# Side-chain changes in a minibinder against a *Trichuris* CXXC motif containing zinc binding protein

The target was the CXXC motif containing zinc binding protein from *Trichuris*.

Target sequence: MPKFALELKFTCENLRELSPSYPCFRWLLKLKCTGCGEMTDKWQYIIEEEKFEIPSSRGQANFLCKCKLCGEQSSVDIIKNSTRSYKTDLTQMWQRMVVFDCRGMEPIDYNPDGGWTVVSSKSNATYEYISLDENEWLEYDEEGRVQLSIGSVEHRFVRV

Starting binder sequence: MDLIDELERAIRNALGPVLSRYANLIRRFIDELRRRERRGSENYVREVLFVFRRFLRELFRRLPDERIRRAIFRLLRRFFRRVIAQQ

Co-folded model of the target and the binder:
């Protein structure tokens, strides 16, 4: 039941693809305990390819933790087939990128950090594992003779 | 007025009241752009991009205001488009 979609809004220039780089793309979240409100102080890495056994269960999740204050066992799982590329022809529009099934904690912040793939709309130039440090990225597509850019990244969580 | 002078003026205007904190950084950035321009390299576009990345990293580490950051990034993109067009 407690599912949260991560929606992103990128400002893109001259890109025909903007997507997570695989394998092991990292969704960086800060989480808040639903029981006591304690928040994680570090970025938590949610990786779809990583599976952990849920205590006293036959189930698995992509991330497990216990609240450091109240001890409540929590998990985050990426909903199967919920990850998306950003549709660059719809720049500056909120788009759903991934859905998390959160138990015991809820997401309160997101960091796009790095690990993204972009492809030029003016050539076949491809840039993998790019960093979005400071929420911006600039490059020169020499074949297409254009600049490529991501000018801002905004995020929100939507309960689904 | 040339493109680099225009860029310098625009950046100084965008920083406004906090300009004095970053004056040395701006001067080094502009000086470096001029050195690369005078060199006349066939790789000038790539050299400008390198100088931009260093400048943004140094500036944004010290500048917390997101509105000013976005304004400066837009100025750099506008200048870069003009540099590309001249090649």
């Amino acid at each position: 039941m407690p599912k949260f979609a991560l929606e992103l809004k990128f400002t893109c220039e001259n890109l025909r693809e903007l997507s997570p780089s695989y394998p092991c793309f990292r969704w960086l979240l800060k989480l808040k305990c639903t029981g006591c409100g304690e928040m994680t102080d570090k970025w938590q890495y949610i990786i779809e390819e990583e599976k952990f056994e849920i205590p006293s269960s036959r189930g698995q999740a992509n991330f497990l933790c216990k609240c450091k204050l109240c001890g409540e066992q929590s998990s985050v799982d990426i909903i199967k087939n919920s990850t998306r590329s950003y549709k660059t022809d719809l720049t500056q529009m909120w788009q759903r990128m991934v859905v998390f099934d959160c138990r015991g904690m809820e997401p309160i912040d997101y960091n796009p950090d790095g690990g993204w793939t972009v492809v030029s709309s003016k050539s076949n130039a491809t840039y993998e594992y790019i960093s979005l440090d400071e929420n911006e990225w600039l490059e020169y597509d020499e074949e297409g003779r254009v600049q490529l850019s991501i000018g801002s990244v905004e995020h929100r969580f939507v309960r689904v | 007025m040339d493109l680099i002078d225009e860029l310098e003026r625009a950046i100084r205007n965008a920083l406004g009241p906090v300009l004095s904190r970053y004056a040395n950084l701006i001067r080094r950035f502009i000086d470096e752009l001029r050195r690369r321009e005078r060199r006349g390299s066939e790789n000038y576009v790539r050299e400008v991009l390198f100088v931009f990345r260093r400048f943004l990293r140094e500036l944004f580490r010290r500048l917390p205001d997101e509105r000013i950051r976005r304004a400066i990034f837009r100025l750099l993109r506008r200048f870069f488009r003009r540099v590309i067009a001249q090649q």

All structures and outcomes described here came from computational prediction, and no affinity was measured.

## 1. p.Arg53Trp

In the starting design, the initial reference, binder Arg53 on helix 3 formed a salt bridge with target Glu139 and a hydrogen bond to the backbone of target Leu138. The prediction for p.Arg53Trp was that binding fell sharply. No reliable complex was obtained, and the reference was kept. A rigid, neutral indole probably could not replace a cation that engaged both an acid and the strand backbone.

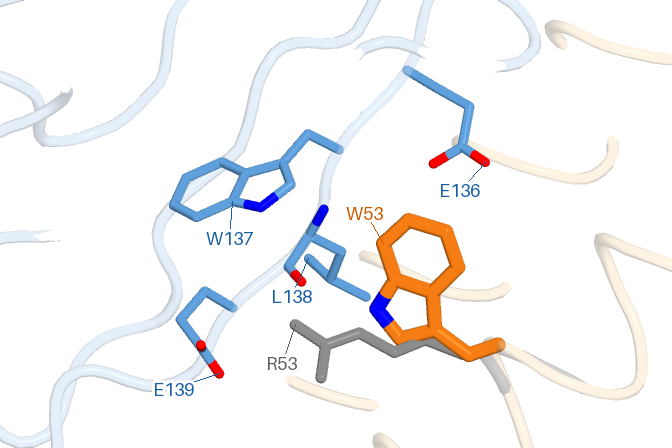
Binder p.Arg53Trp overlaid on the reference pose near target Leu138 and Glu139, with the old side chain gray, the new one orange and target residues blue. These views use one predicted model apiece and draw its polar contacts as dashes; the text follows the consensus of the predictions, so the two can differ.

## 2. p.Arg77Tyr

Binder Arg77, on helix 4, formed a salt bridge with target Glu13. The p.Arg77Tyr variant was predicted to bind much less strongly and was discarded. Its placement on the target was uncertain, but a bulky ring may have suited this polar site less well than a flexible, basic chain.

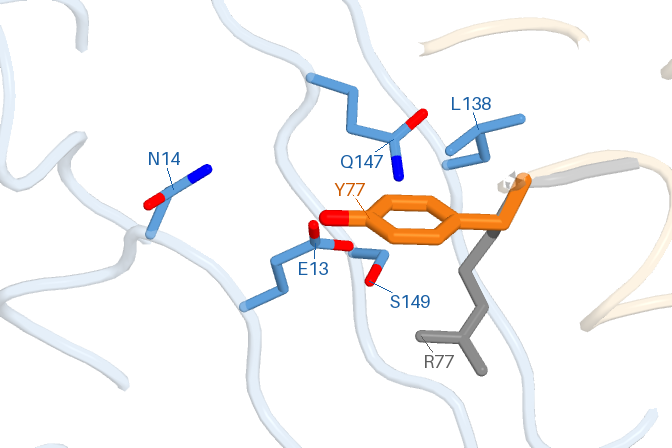
Binder p.Arg77Tyr overlaid on the reference pose near target Glu13, Gln147 and Ser149.

## 3. p.Arg70Leu, p.Phe73Arg and p.Ile84Phe

These changes all lay on binder helix 4. Arg70 grazed target Ser152, Phe73 rested on target Glu136, Leu138, Ser149 and Gly151, and Ile84 lay against target Tyr140 and Gln147. The combination was modelled as highly unfavorable for binding and was dropped. It yielded no dependable pose. A charge at 73 or extra bulk at 84 could have disturbed packing, but neither was isolated.

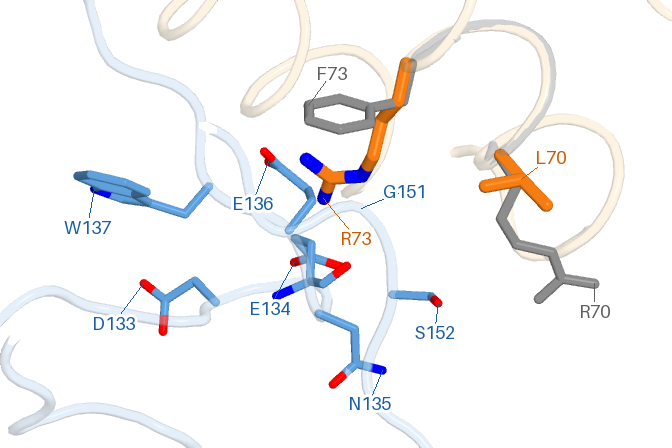
Binder p.Phe73Arg and p.Arg70Leu overlaid on the reference pose near target Glu134, Glu136, Gly151 and Ser152.

## 4. p.Phe50Asp

Binder Phe50, on helix 3, made no persistent contact with the target. In the model, p.Phe50Asp looked like an improvement, and it became the reference. Asp50 also stayed clear of the target, while the salt bridge from binder Arg77 to target Glu13 disappeared. The contacts did not explain the gain, although an acid may have benefited this arginine-rich helix itself.

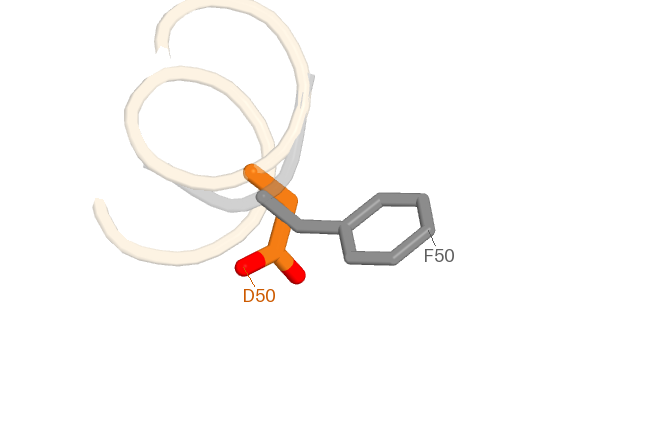
Binder p.Phe50Asp, with no target residue close enough to draw.

## 5. p.Phe80Asn

Binder Phe80, on helix 4, packed against target Leu138, Tyr140 and Gln147. Predicted binding for p.Phe80Asn was far lower, so the reference stood. Asn80 hydrogen-bonded to Gln147 but gave up the ring's packing. Binder Arg46, Phe52 and Arg81 also lost packing against target Tyr140, Leu138 and Gln147, respectively. The polar bond apparently could not compensate for the nonpolar surface removed.

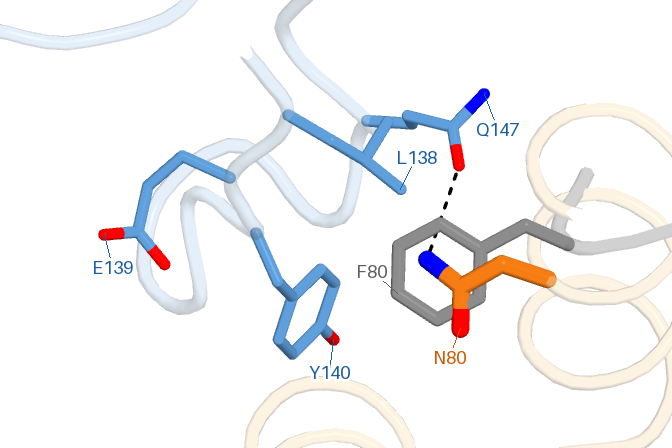
Binder p.Phe80Asn beside target Leu138, Tyr140 and Gln147.

## 6. p.Met1Gly

Met1, at the binder's N terminus, had no lasting target contact. The p.Met1Gly variant was expected to bind about as strongly as the reference and was not adopted. Gly1 likewise made no steady contact, consistent with a terminus that contributed little to the interface.

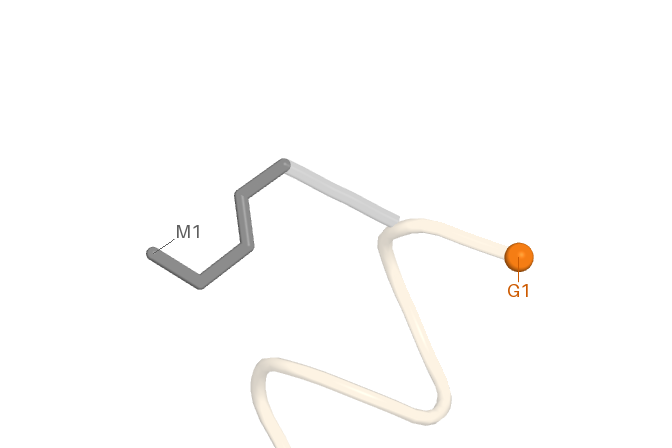
Binder p.Met1Gly, with the earlier binder overlaid on the variant's pose and no target residue near enough to show.

## 7. p.Asn24Asp

Binder Asn24 lay on helix 2, outside the interface. The p.Asn24Asp change was computed to be roughly neutral for binding and was not retained. Asp24 did not engage the target either, which probably explained why the added charge mattered little.

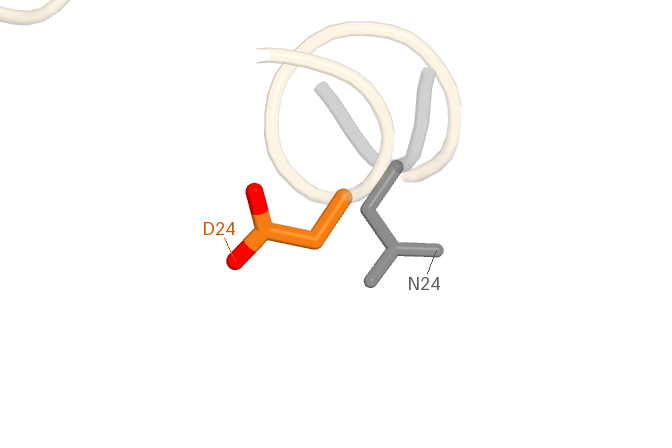
Binder p.Asn24Asp, with no target residue within drawing range.

## 8. p.Leu49Met, p.Phe73Trp and p.Phe80Arg

Binder Leu49, on helix 3, packed against target Leu138 and Glu139. Binder Phe73 covered target Glu136, Leu138 and Gly151, and binder Phe80 covered target Leu138, Tyr140 and Gln147. In prediction, this variant looked like a large step backward, and it was set aside. No credible docking emerged. Reshaping several side chains around target Leu138 plausibly disrupted their fit, although individual effects were unresolved.

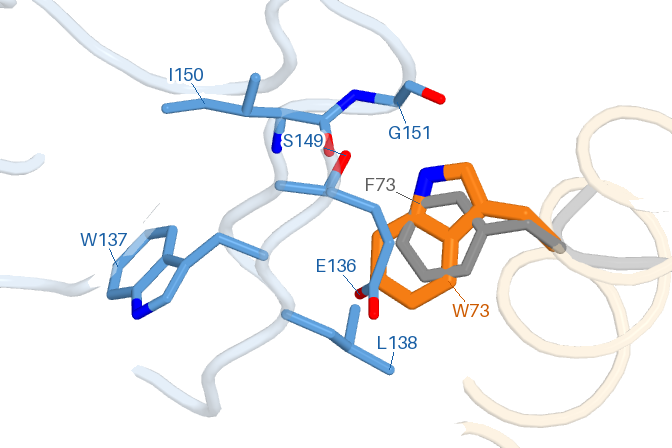
Binder p.Phe73Trp overlaid on the reference pose near target Glu136, Leu138 and Gly151.

## 9. p.Arg35Glu, p.Phe60Lys and p.Arg77Lys

Binder Arg35, on helix 2, had no steady target contact, and binder Phe60, on helix 3, rested against target Glu136. Binder Arg77 shared a backbone hydrogen bond with target Gln147 and packed against target Ser149. Predicted binding rose, and the variant became the reference with all three changes.

Lys60 formed a salt bridge with target Asp133 and packed against target Glu134. Glu35 remained off the interface, and Lys77 only brushed target Leu138, Gln147, Ser149 and Gly151. A cation plausibly suited the acidic target loop better than a phenyl ring, but the gain could not be assigned to one change.

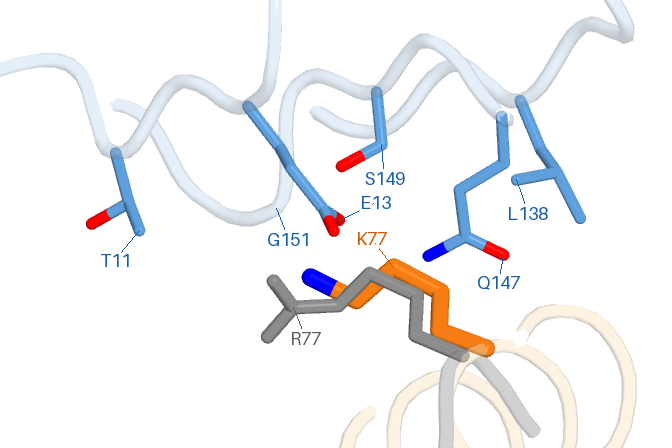
Binder p.Arg77Lys near target Glu13, Leu138, Gln147 and Ser149.

## 10. p.Phe80Glu

Binder Phe80 still lay across target Leu138, Tyr140 and Gln147. The p.Phe80Glu variant was predicted to bind far more weakly and was rejected. Glu80 kept contact with Leu138 and hydrogen-bonded to Gln147, but no longer packed against Tyr140.

Elsewhere, binder Leu49 reached target Tyr140, binder Lys77 paired with target Glu13, and binder Arg81 hydrogen-bonded to target Gln147. Packing was lost between binder Arg46 and target Tyr140, and between binder Ile84 and target Val146. As with asparagine, new polar bonds seemed a poor exchange for the aromatic ring.

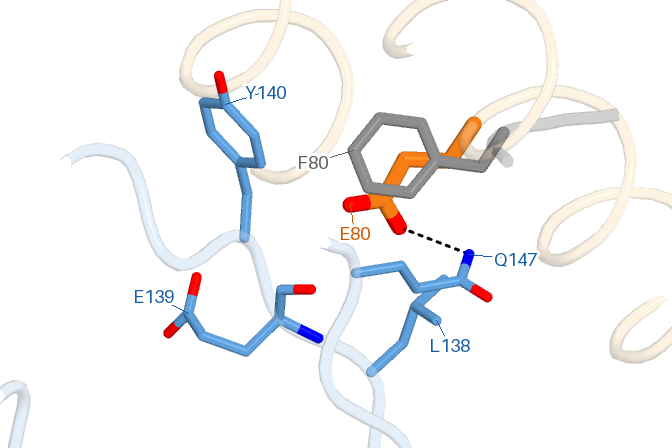
Binder p.Phe80Glu beside target Leu138, Tyr140 and Gln147.

## 11. p.Arg46Ser, p.Phe73Ala and p.Lys77Ala

Binder Arg46, on helix 3, formed a salt bridge with target Glu139 and both packed against target Tyr140 and hydrogen-bonded to its backbone. Binder Phe73 lay on target Glu136 and Leu138, while binder Lys77 touched the target only lightly. Together, the changes were predicted to be strongly unfavorable for binding and were not kept. The complex could not be modelled with confidence. Shortening these side chains probably removed both charge pairing and packing, in unknown proportions.

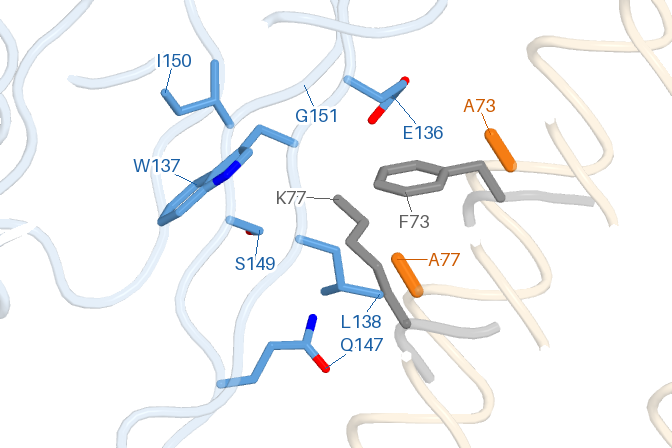
Binder p.Phe73Ala and p.Lys77Ala near target Glu136, Leu138, Gln147 and Ser149.

## 12. p.Lys60His, p.Phe73Leu and p.Phe80Gly

Binder Lys60 paired with target Asp133 and lay against target Glu134, while binder Phe73 and Phe80 both packed against target Leu138 and nearby residues. The modelled variant looked like a major setback, and the reference was unchanged. No trustworthy pose resulted. Histidine is mostly uncharged, leucine offers less surface than phenylalanine, and glycine destabilizes helices, so any of the changes could have contributed.

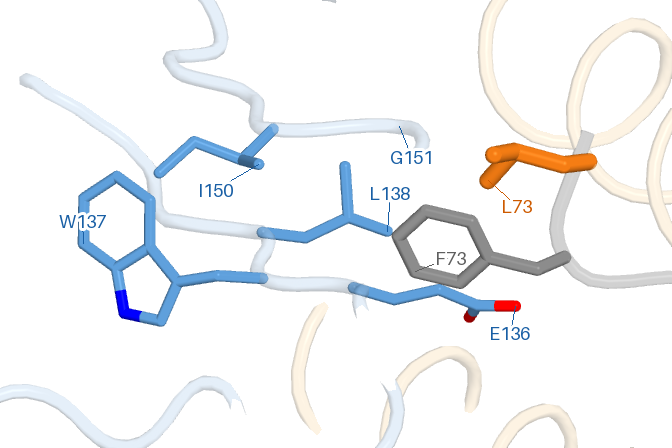
Binder p.Phe73Leu near target Glu136, Leu138 and Gly151.

## 13. p.Arg70Gln

Binder Arg70 made only marginal contact with target Glu136. Predicted binding for p.Arg70Gln was essentially flat, and the change was not carried forward. Gln70 grazed target Ser152 instead, suggesting that this peripheral position did not require a charge.

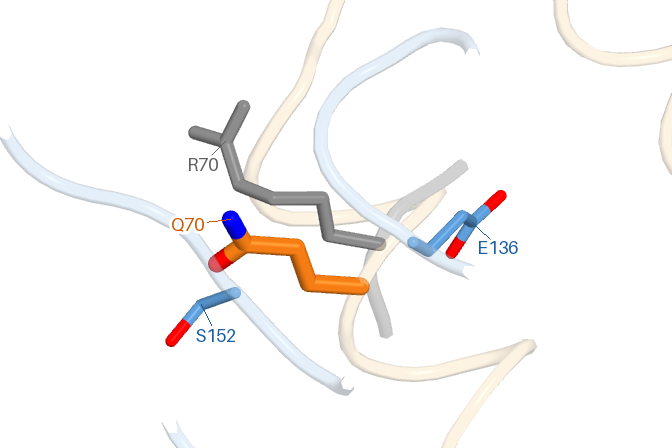
Binder p.Arg70Gln near target Glu136 and Ser152.

## 14. p.Leu49His

Binder Leu49 sat against target Leu138 and Glu139. The p.Leu49His variant was expected to bind much less tightly and was discarded. His49 kept those partners and added target Tyr140, and binder Lys77 gained a salt bridge with target Glu13. However, binder Arg53 lost its hydrogen bond to the target Leu138 backbone, binder Phe80 lost its packing on that residue, and binder Ile84 separated from target Gln147. The polar imidazole apparently unsettled its neighbors despite touching more of the target.

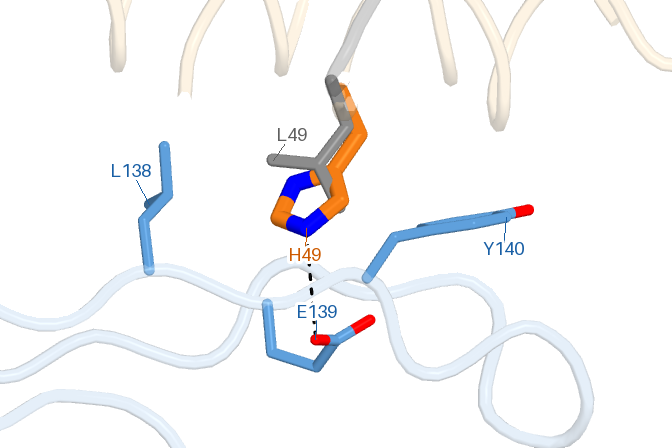
Binder p.Leu49His beside target Leu138, Glu139 and Tyr140.

## 15. p.Arg53Lys, p.Phe73Lys and p.Arg81His

Binder Arg53 engaged target Glu139 and the Leu138 backbone, and binder Phe73 packed against target Glu136 and Leu138. Binder Arg81, on helix 4, had a salt bridge with target Glu13 and a backbone hydrogen bond with target Gln147. The set was computed to be unfavorable for binding and was dropped.

Lys53 kept its salt bridge but lost the backbone bond. Lys73 stayed on Glu136 and paired with target Glu134, but left Leu138. His81 kept its bond with Gln147 and packed against it, but lost Glu13. Binder Lys77 picked up that acid and hydrogen-bonded to target Ser149. The new pairings apparently did not offset the losses, although no change was tested separately.

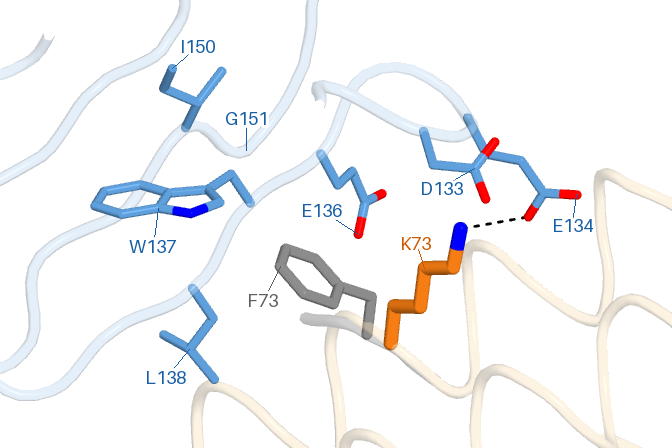
Binder p.Phe73Lys near target Glu134, Glu136 and Leu138.

## 16. p.Arg46Phe, p.Phe80Met and p.Ile84Gln

Binder Arg46 engaged target Glu139 and Tyr140, binder Phe80 covered target Leu138, Tyr140 and Gln147, and binder Ile84 packed against target Tyr140, Arg145, Val146 and Gln147. By prediction, the variant looked considerably poorer than the reference, which was retained. Its binding mode remained unresolved. All three changes altered the surroundings of target Tyr140, and their combined loss of charge pairing and nonpolar fit was a plausible cause.

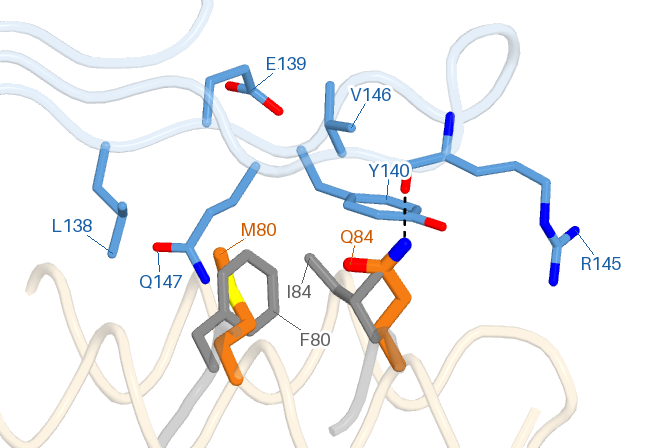
Binder p.Ile84Gln and p.Phe80Met near target Leu138, Tyr140, Val146 and Gln147.

## 17. p.Lys77Arg

Binder Lys77 only skimmed target Leu138, Gln147, Ser149 and Gly151. The prediction for p.Lys77Arg was that binding rose, and the variant became the reference. The restored arginine regained a backbone hydrogen bond with Gln147, without a salt bridge to target Glu13. Its longer, guanidinium-tipped chain may have settled better against the strand. This suggested that the gain in variant 9 came from p.Arg35Glu, p.Phe60Lys or both.

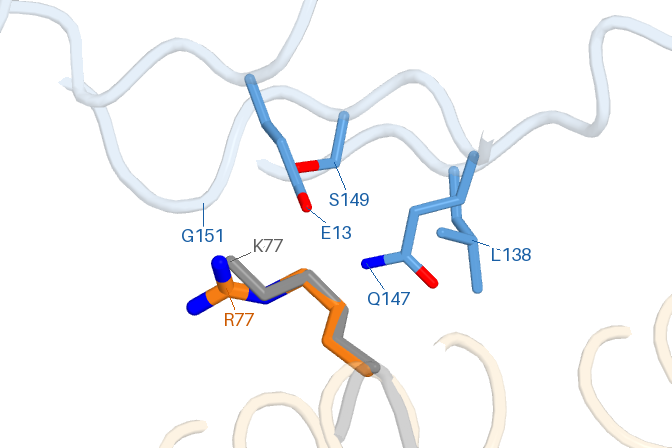
Binder p.Lys77Arg near target Glu13, Gln147 and Ser149.

## Best design and the target's preferences

Variant 17 was the best design overall. It differed from the start by p.Arg35Glu, p.Phe50Asp and p.Phe60Lys, and was predicted to bind far better, with a confidently modelled interface.

Final binder sequence: MDLIDELERAIRNALGPVLSRYANLIRRFIDELRERERRGSENYVREVLDVFRRFLRELKRRLPDERIRRAIFRLLRRFFRRVIAQQ

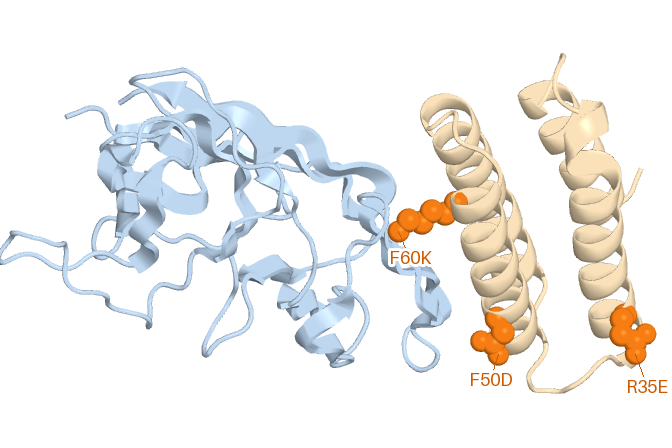
The final complex, with the target pale blue, the binder pale orange and side chains differing from the start as orange spheres.

The predictions favored nonpolar packing from binder helices 3 and 4 over target Leu138 and Tyr140. Single changes supported binder Leu49 and Phe80. Binder Phe73 and Ile84 were altered only in combinations, all unfavorable, and binder Val45 and Phe52 joined this patch but were untested.

Around the patch, the models favored basic binder residues: Arg46 and Arg53 for target Glu139 and the adjacent backbone, Lys60 and Arg69 for target Asp133 and Glu134, Arg77 for target Gln147, and Arg81 for target Glu13. Of these, single changes supported only Arg53 and Arg77. Away from the interface, binder position 50 favored aspartate over phenylalanine, and positions 1 and 24 tolerated the changes tried, as did peripheral position 70 with glutamine.

The predictions argued against polar replacements at binder positions 49 and 80, bulky aromatics at 53 and 77, and trading packing on target Leu138 and Tyr140 for additional hydrogen bonds or salt bridges.